Substitutions in a minibinder against a YlxR domain-containing protein

The target is a YlxR domain-containing protein from Mycoplasmatota.

Target sequence: MTLKMKSDKKNEGFSRKCIATGLIVPENQMLRFDYNKNENLIKLDVNRELKGRGAYFIATEENWNTVVRKKCLNKTFRTAVPKEVYERIEAELKEGKWLKRID

Starting binder sequence: SPKLIYDGVTYPLSRREYDFLSSMMDIFDNASKYSEDELSSKVKKLMKENRSLLPPEYTEEDVADDARQMDPEDAKKFMVDIFLEGQRRRAQ

Here is the predicted structure of the unmutated complex.
């Protein structure tokens, strides 16, 4: 009566879906959004320090445009996300230069 | 006696804890047979039936939403990590 589990992904963290592309990618290769359900508050969590529910995307300009256009945060967190939240996060992404350009 | 071996560490389990973990692993080992909604429902049901084993901040809805987005093997590790935190708190 023994259950065995092995971790073969040391220090990579879990792989999960990019909300823009649907690709399964290690968390550490993506940028994290945090949803604090109790306060109904969504934040960009660049330092991986917030304790709410996570959603992740491969941080390119194309993928951010998809997140906005398809309302991926609304779908993933199953809540209404005002346009102003998307605009604030976009400003943060641009100011911090978190989005890669595809050449 | 029932136990979990995780990365070479042995965690003794009650029979109820063993049954919970075994059922959870079975859900994800068969994940390819389920739609995302079916998988989420099975995870939520199992958690509700075993609520006292798990920390209260990990709600059924939130955990099932996260787990359905993961590779099934990583979802198992995710659930085991949540369980071990619950076990640790009970042993404090």
């Amino acid at each position: 009566m023994t259950l065995k589990m092995k971790s073969d992904k040391k220090n990579e963290g879990f792989s999960r879906k990019c909300i823009a592309t649907g690709l399964i990618v290690p968390e550490n290769q993506m940028l994290r959004f945090d949803y604090n359900k109790n306060e109904n508050l969504i934040k960009l969590d660049v330092n991986r320090e917030l304790k709410g529910r996570g959603a992740y995307f491969i941080a390119t300009e194309e993928n951010w445009n998809t997140v906005v256009r398809k309302k991926c945060l609304n779908k993933t967190f199953r809540t209404a996300v005002p346009k102003e939240v998307y605009e604030r996060i976009e400003a943060e992404l641009k100011e911090g230069k978190w989005l890669k350009r595809i050449d | 006696s029932p136990k979990l071996i995780y990365d070479g560490v042995t965690y003794p389990l009650s029979r109820r804890e063993y049954d919970f973990l075994s059922s959870m692993m079975d859900i994800f080992d068969n994940a390819s047979k389920y739609s995302e909604d079916e998988l989420s429902s099975k995870v939520k049901k199992l958690m509700k039936e075993n609520r006292s084993l798990l920390p209260p901040e990990y709600t059924e809805e939130d955990v099932a939403d996260d787990a359905r987005q993961m590779d099934p093997e990583d979802a198992k590790k995710f659930m085991v990590d949540i369980f071990l935190e619950g076990q640790r708190r009970r042993a404090q």

All structures here are predictions, and every statement about binding is computed from their interfaces rather than measured.

(1) The first variant carries K3T. Lys3, in the binder's first strand, makes backbone hydrogen bonds with target Met1 and Leu3 and rests against target Thr2. Predicted binding is about the same, and the starting design remains the incumbent, the best design so far. The variant cannot be placed on the target with confidence, so the threonine's contacts are unknown.

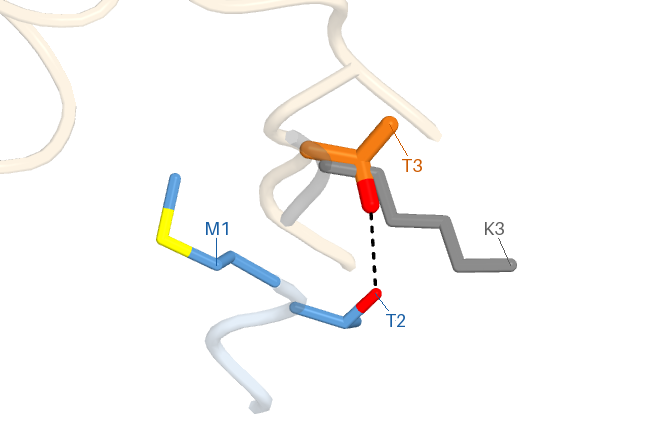
K3T beside target Met1 and Thr2, with the old side chain gray, the new one orange and target residues blue, as in all the close-ups. Only one of the repeated predictions is pictured each time, with dashes for its possible hydrogen bonds; the description keeps to bonds found in a majority of the models.

(2) D74S alters the binder's fourth helix, where Asp74 lies against target Phe14 and hydrogen-bonds to the backbone of target Ser15. The variant is expected to be a far stronger binder and becomes the incumbent. Serine keeps the hydrogen bond but gives up the contact with Phe14. A small neutral group may be easier to accommodate than a carboxylate beside an aromatic ring in this design, although the contacts alone do not explain so large a gain.

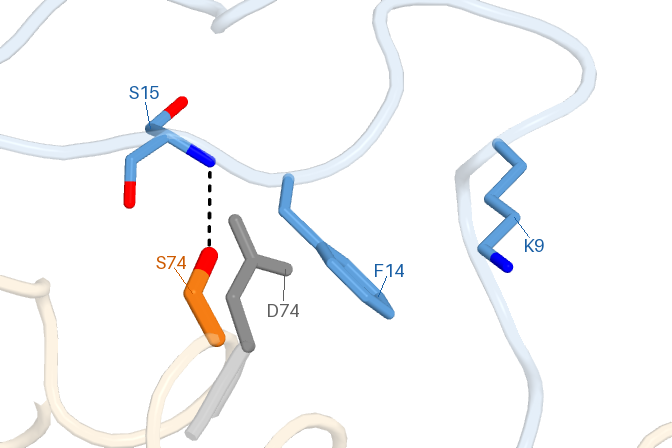
D74S with target Lys9, Phe14 and Ser15.

(3) K3T is now made on the Ser74 design, where binder Lys3 still pairs with the backbone of target Met1 and Leu3 and touches Thr2. It underperforms by a wide margin in silico and is dropped. Thr3 preserves the pairing and hydrogen-bonds to target Thr2, so the visible differences lie mostly elsewhere. Salt bridges from binder Asp65 to target Arg78 and from binder Asp66 to target Arg53 disappear. Meanwhile binder Asp37 takes up Arg78, Asp65 leans on Arg53, and binder Arg68 bonds to the backbone of target Thr76. This rearrangement may account for the loss, but its link to position 3 is unclear.

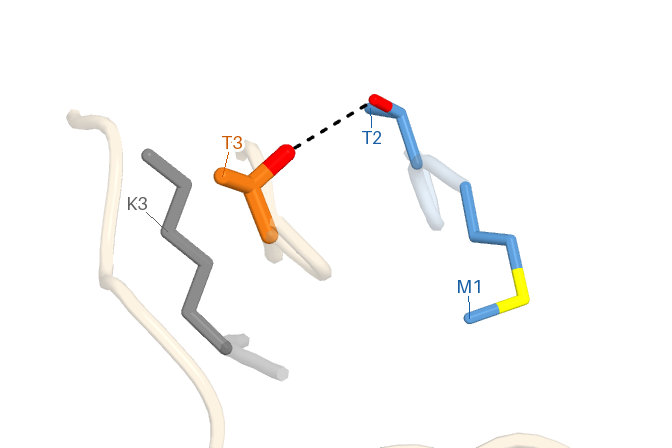
K3T with target Met1 and Thr2.

(4) P2Y+D66E+S74D changes three separate parts of the binder. Pro2, just before the first strand, touches target Met1; Asp66, in the third helix, forms a salt bridge with target Arg53; and Ser74 bonds to the backbone of target Ser15. Predicted binding is much weaker, and the incumbent stands. No reliable complex emerges. Undoing the earlier gain at position 74 could contribute, but the three effects cannot be separated.

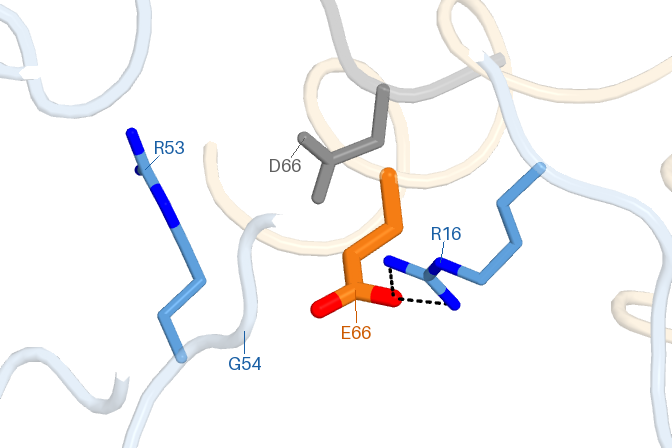
The D66E substitution of this variant, with target Arg16, Arg53 and Gly54.

(5) K77I replaces a lysine in the binder's fourth helix that lies against target Met5 and Phe14 and forms a salt bridge with target Asp8. The variant is expected to be a weaker binder and is set aside. Isoleucine touches target Ser7 and Phe14 but loses Met5 and the salt bridge, while binder Asp71 gains a contact with target Ile24. Lysine probably suits the site because it offers both a long hydrocarbon stem and a charged tip, whereas isoleucine supplies only a shorter nonpolar surface.

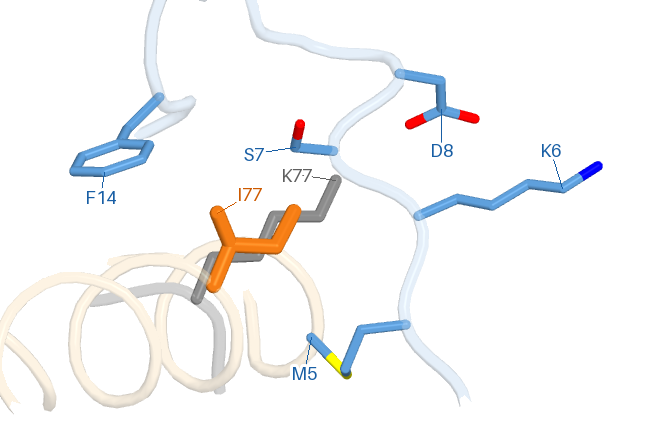
K77I with target Met5, Lys6, Ser7, Asp8 and Phe14.

(6) Q69D+D71W+S74D centres on the loop between the binder's third and fourth helices. Gln69 makes a backbone hydrogen bond with target Lys17, Asp71 only grazes target Ser15 and Ile24, and Ser74 bonds to the backbone of Ser15. The combination outperforms the incumbent in silico and replaces it. Asp69 retains the backbone bond and adds packing and a salt bridge with Lys17. Trp71 hydrogen-bonds through its backbone to Ser15 and spreads over target Ser15, Ile24 and Pro26. Asp74 again touches target Phe14 and bonds to both the backbone and side chain of Ser15. Phe14 also gains binder Met70 and loses binder Lys77, and binder Arg68 comes near the like-charged Lys17. A complementary charge and a large ring on a mostly nonpolar patch are both plausible benefits, though this variant cannot apportion the credit.

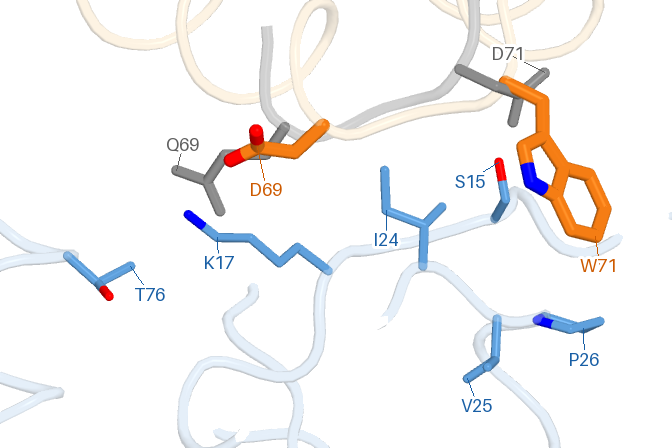
Q69D and D71W with target Ser15, Lys17, Ile24, Val25, Pro26 and Thr76.

(7) D66E lengthens binder Asp66, which in the new incumbent forms salt bridges with target Arg16 and Arg53. Predicted binding is weaker, so the aspartate stays. Glu66 holds only Arg16, and binder Asp65 engages Arg53 instead. Binder Arg68 moves close to target Arg78, and binder Asp7 loses a hydrogen bond to target Ser7. Since the charge is unchanged, the extra methylene seems to misplace the carboxylate between the arginines.

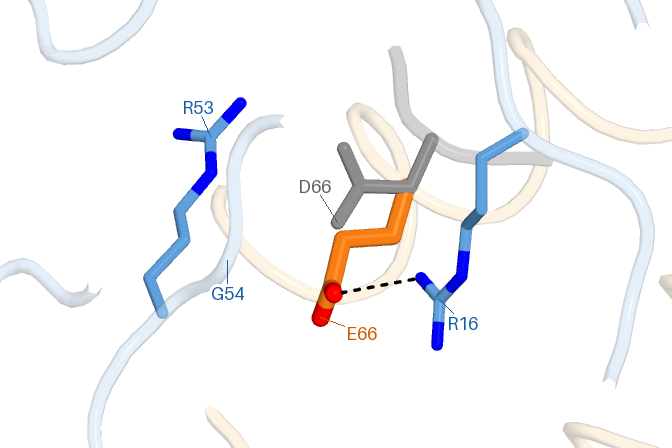
D66E with target Arg16, Arg53 and Gly54.

(8) In Y6F+Y18L+D74I, three binder side chains lose their polar groups. Tyr6, in the first strand, contacts target Met5; Tyr18, in the first helix, covers target Met1 and Leu3; and Asp74 touches target Phe14 and hydrogen-bonds to Ser15. This variant is expected to be a much weaker binder and is discarded. Its position on the target is uncertain. Isoleucine cannot make the side-chain hydrogen bonds available to aspartate or serine, and leucine offers less surface than tyrosine, but any of the substitutions could be responsible.

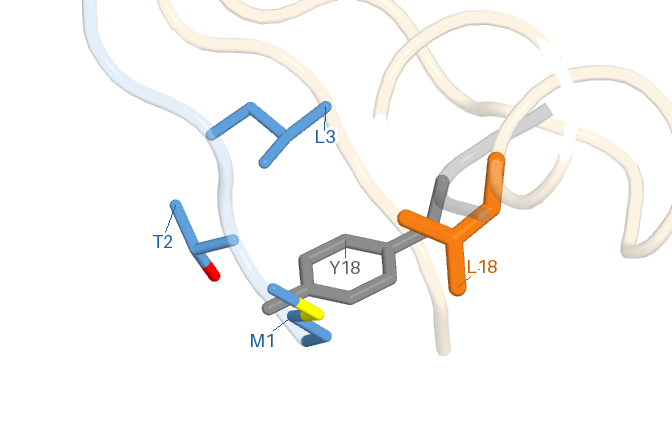
The Y18L substitution of this variant, with target Met1, Thr2 and Leu3.

(9) L4W enlarges Leu4, a residue of the binder's first strand that sits against target Leu3. It underperforms in silico, and leucine is retained. Tryptophan reaches target Met5 as well as Leu3, while at target Phe14 binder Lys77 takes the place of binder Met70. The bulky ring may shift the neighbouring packing enough to outweigh its added contact.

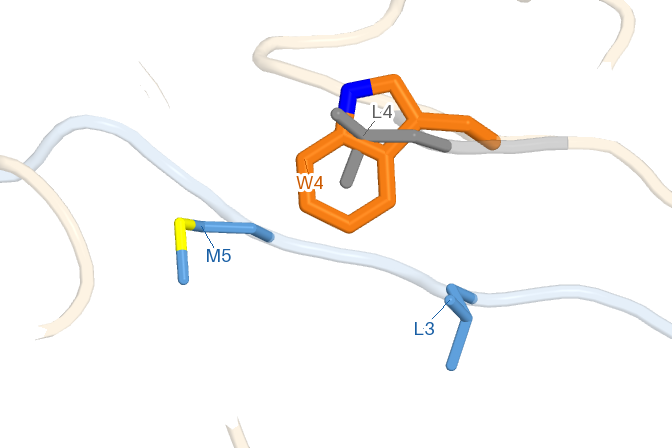
L4W with target Leu3 and Met5.

(10) D66Q removes the charge from binder Asp66, the partner of target Arg16 and Arg53. Predicted binding is far weaker, leaving the incumbent in place. Gln66 merely brushes those arginines and target Gly54. Binder Asp65 picks up Arg53, binder Arg68 approaches target Arg78, and binder Trp71 loses target Pro26. With variant 7, this suggests that the site needs both negative charge and a short side chain: added length is costly, and added length without charge is costlier.

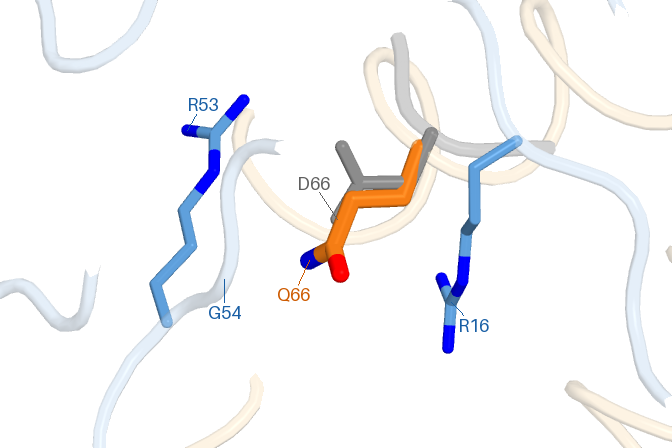
D66Q with target Arg16, Arg53 and Gly54.

(11) S22I concerns the binder's first helix, where Ser22 is only marginally in contact with target Leu3. The variant performs about as well as the incumbent in silico and is not adopted. Isoleucine does settle against Leu3, and binder Lys77 gains target Phe14. Leu3 is already surrounded by nonpolar binder residues, so further cover may add little.

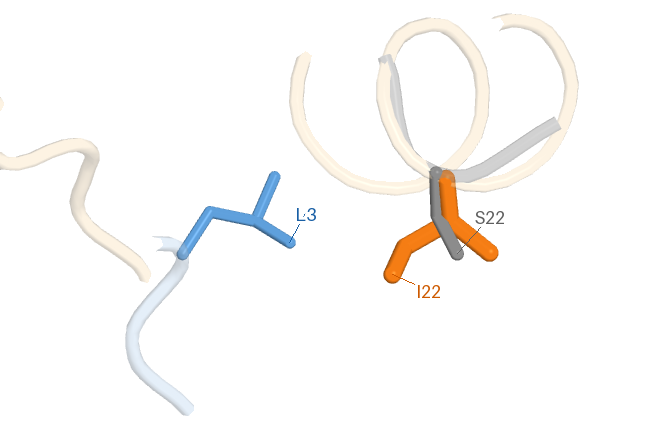
S22I with target Leu3.

(12) I5V shortens Ile5 in the binder's first strand, which touches target Thr2 and makes backbone hydrogen bonds with target Leu3 and Met5. Predicted binding is essentially unchanged, and isoleucine stays. Valine loses the Thr2 contact but keeps the backbone bonds. Both residues are β-branched and suit a strand, so the pairing appears to matter more than the extra methyl group.

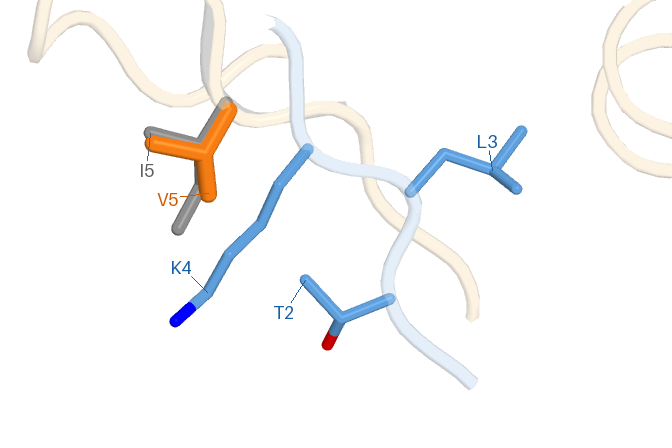
I5V with target Thr2, Leu3 and Lys4.

(13) D69Q restores the starting residue at the end of the binder's third helix, where Asp69 engages target Lys17 through a backbone hydrogen bond, packing and a salt bridge. The variant underperforms severely in silico and is rejected. It yields no trustworthy bound structure. Because it reverses just one substitution of variant 6, it shows that the incumbent's prediction depends on Asp69, most likely through the charge pairing with Lys17. The separate worth of Trp71 remains unknown.

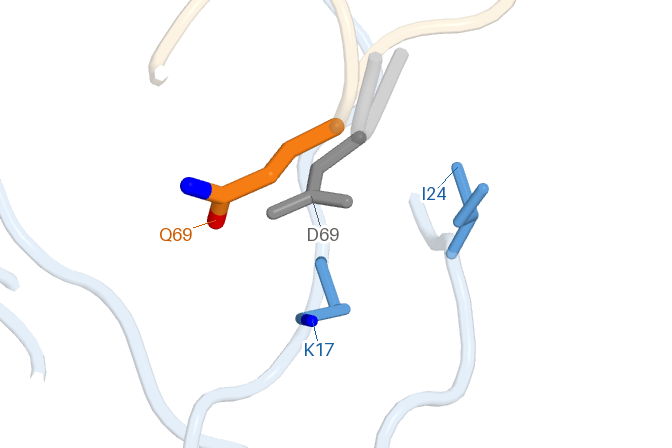
D69Q with target Lys17 and Ile24.

(14) T59D places an acid in the loop before the binder's third helix, where Thr59 scarcely reaches target Lys37. Predicted binding is stronger, and this variant becomes the incumbent. Asp59 is just as peripheral and forms no salt bridge, so direct contacts do not explain the gain. Longer-range attraction to a positively charged surface is one possibility.

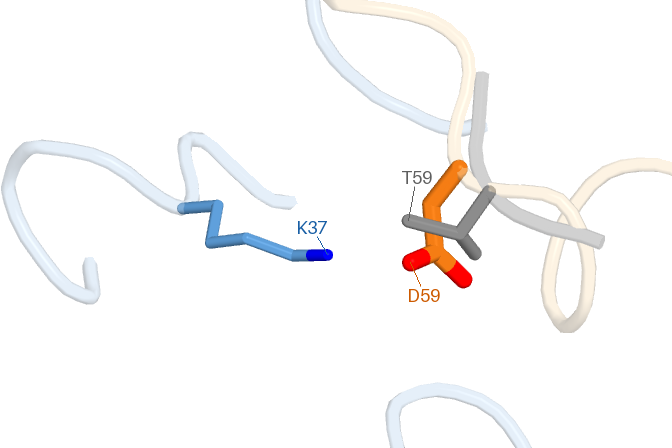
T59D with target Lys37.

(15) D65E extends Asp65, in the binder's third helix, which forms a salt bridge with target Arg78. The result is expected to be a weaker binder and is not kept. Glu65 bridges to both target Arg53 and Arg78, while binder Pro2 loses its distant contact with target Met1. The contacts give no clear cause, and an added salt bridge evidently need not improve the prediction.

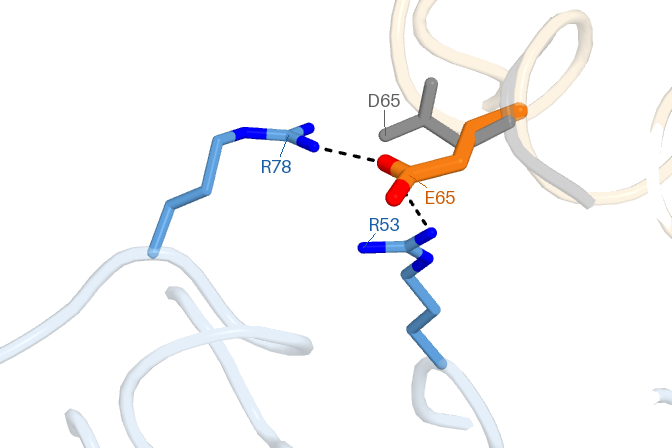
D65E with target Arg53 and Arg78.

(16) E61W+D74Y+K76N alters the binder's third and fourth helices. Glu61 and Lys76 lie at the fringe of the interface, near target Arg78 and Met5 respectively, whereas Asp74 touches target Phe14 and hydrogen-bonds to Ser15. Predicted binding is much weaker, and the incumbent holds. No dependable binding mode is found. Tyrosine may be too large for position 74, and an acid is lost near Arg78, but neither effect is isolated.

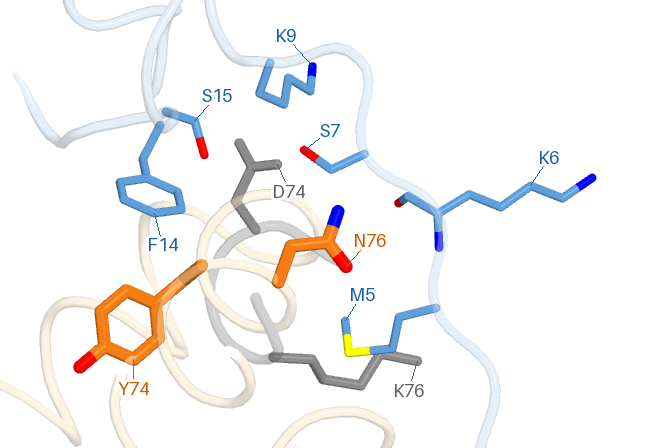
D74Y and K76N with target Met5, Lys6, Ser7, Lys9, Phe14 and Ser15, the variant being laid onto the earlier design's pose.

(17) E61D shortens binder Glu61, which has only a glancing contact with target Arg78. In silico it neither outperforms nor underperforms the incumbent, so glutamate remains. Aspartate is equally remote from Arg78. Side-chain length probably matters little where no close pairing has to be maintained.

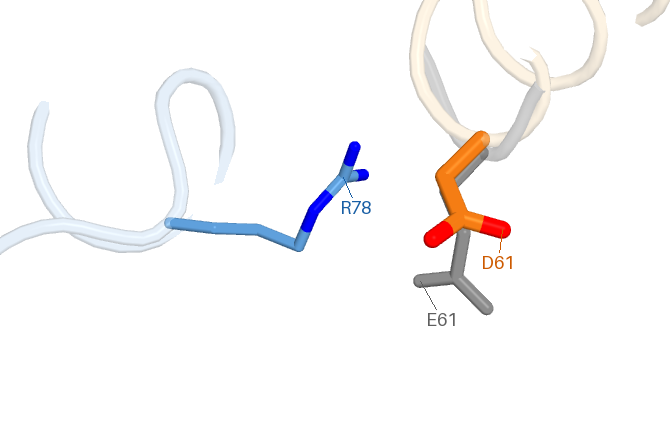
E61D with target Arg78.

(18) K3T is made on the Asp59 design, in which binder Lys3 again pairs with the backbone of target Met1 and Leu3 and touches Thr2. Predicted binding stays about level, and lysine is kept. Thr3 maintains the pairing and hydrogen-bonds to target Thr2, as in variant 3, but without the changes elsewhere. Its effect thus seems to depend on the rest of the binder, and it brings no gain in any of the three backgrounds.

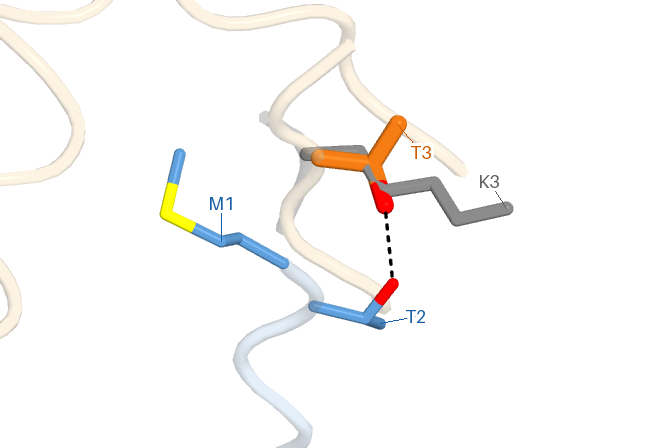
K3T with target Met1 and Thr2.

The best design overall is variant 14, which differs from the start by T59D+Q69D+D71W, position 74 having returned to aspartate. Its interface is modelled with confidence, and its predicted binding is far stronger than that of the starting design.

Final binder sequence: SPKLIYDGVTYPLSRREYDFLSSMMDIFDNASKYSEDELSSKVKKLMKENRSLLPPEYDEEDVADDARDMWPEDAKKFMVDIFLEGQRRRAQ

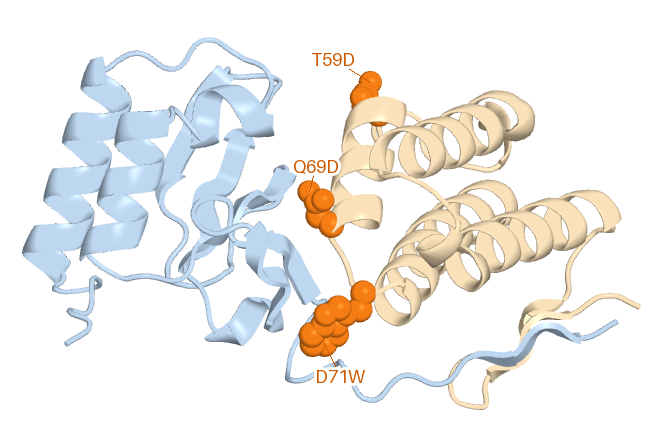
The whole final complex, with the target pale blue, the binder pale orange and the side chains that differ from the start shown as orange spheres.

Against this target, the predictions favor a binder strand, positions 3 to 7, that pairs with the backbone of target Met1, Leu3 and Met5. Valine or isoleucine serves at position 5, and leucine is preferred to tryptophan at position 4. Binder Tyr6, Tyr18, Leu21, Met25 and Val80 cover those nonpolar target side chains, and extra bulk at position 22 adds no apparent benefit.

In the middle of the interface, binder Met70 and Phe78 lie against target Phe14, and Trp71 covers target Ile24 and Pro26, although none of these is tested alone. Position 74 appears to suit a small polar residue able to hydrogen-bond to target Ser15, and position 77 favors lysine over isoleucine.

The clearest preference is for aspartates facing the target's basic residues: binder Asp69 at Lys17, Asp66 at Arg53 and near Arg16, and Asp65 at Arg78. Binder Asp62 bridges to target Lys37, Arg53 and Arg78, and Asp59 helps from the periphery. The predictions argue against replacing Asp66 or Asp69 with glutamine, lengthening Asp65 or Asp66 to glutamate and, less certainly, putting a bulky hydrophobic residue at position 74.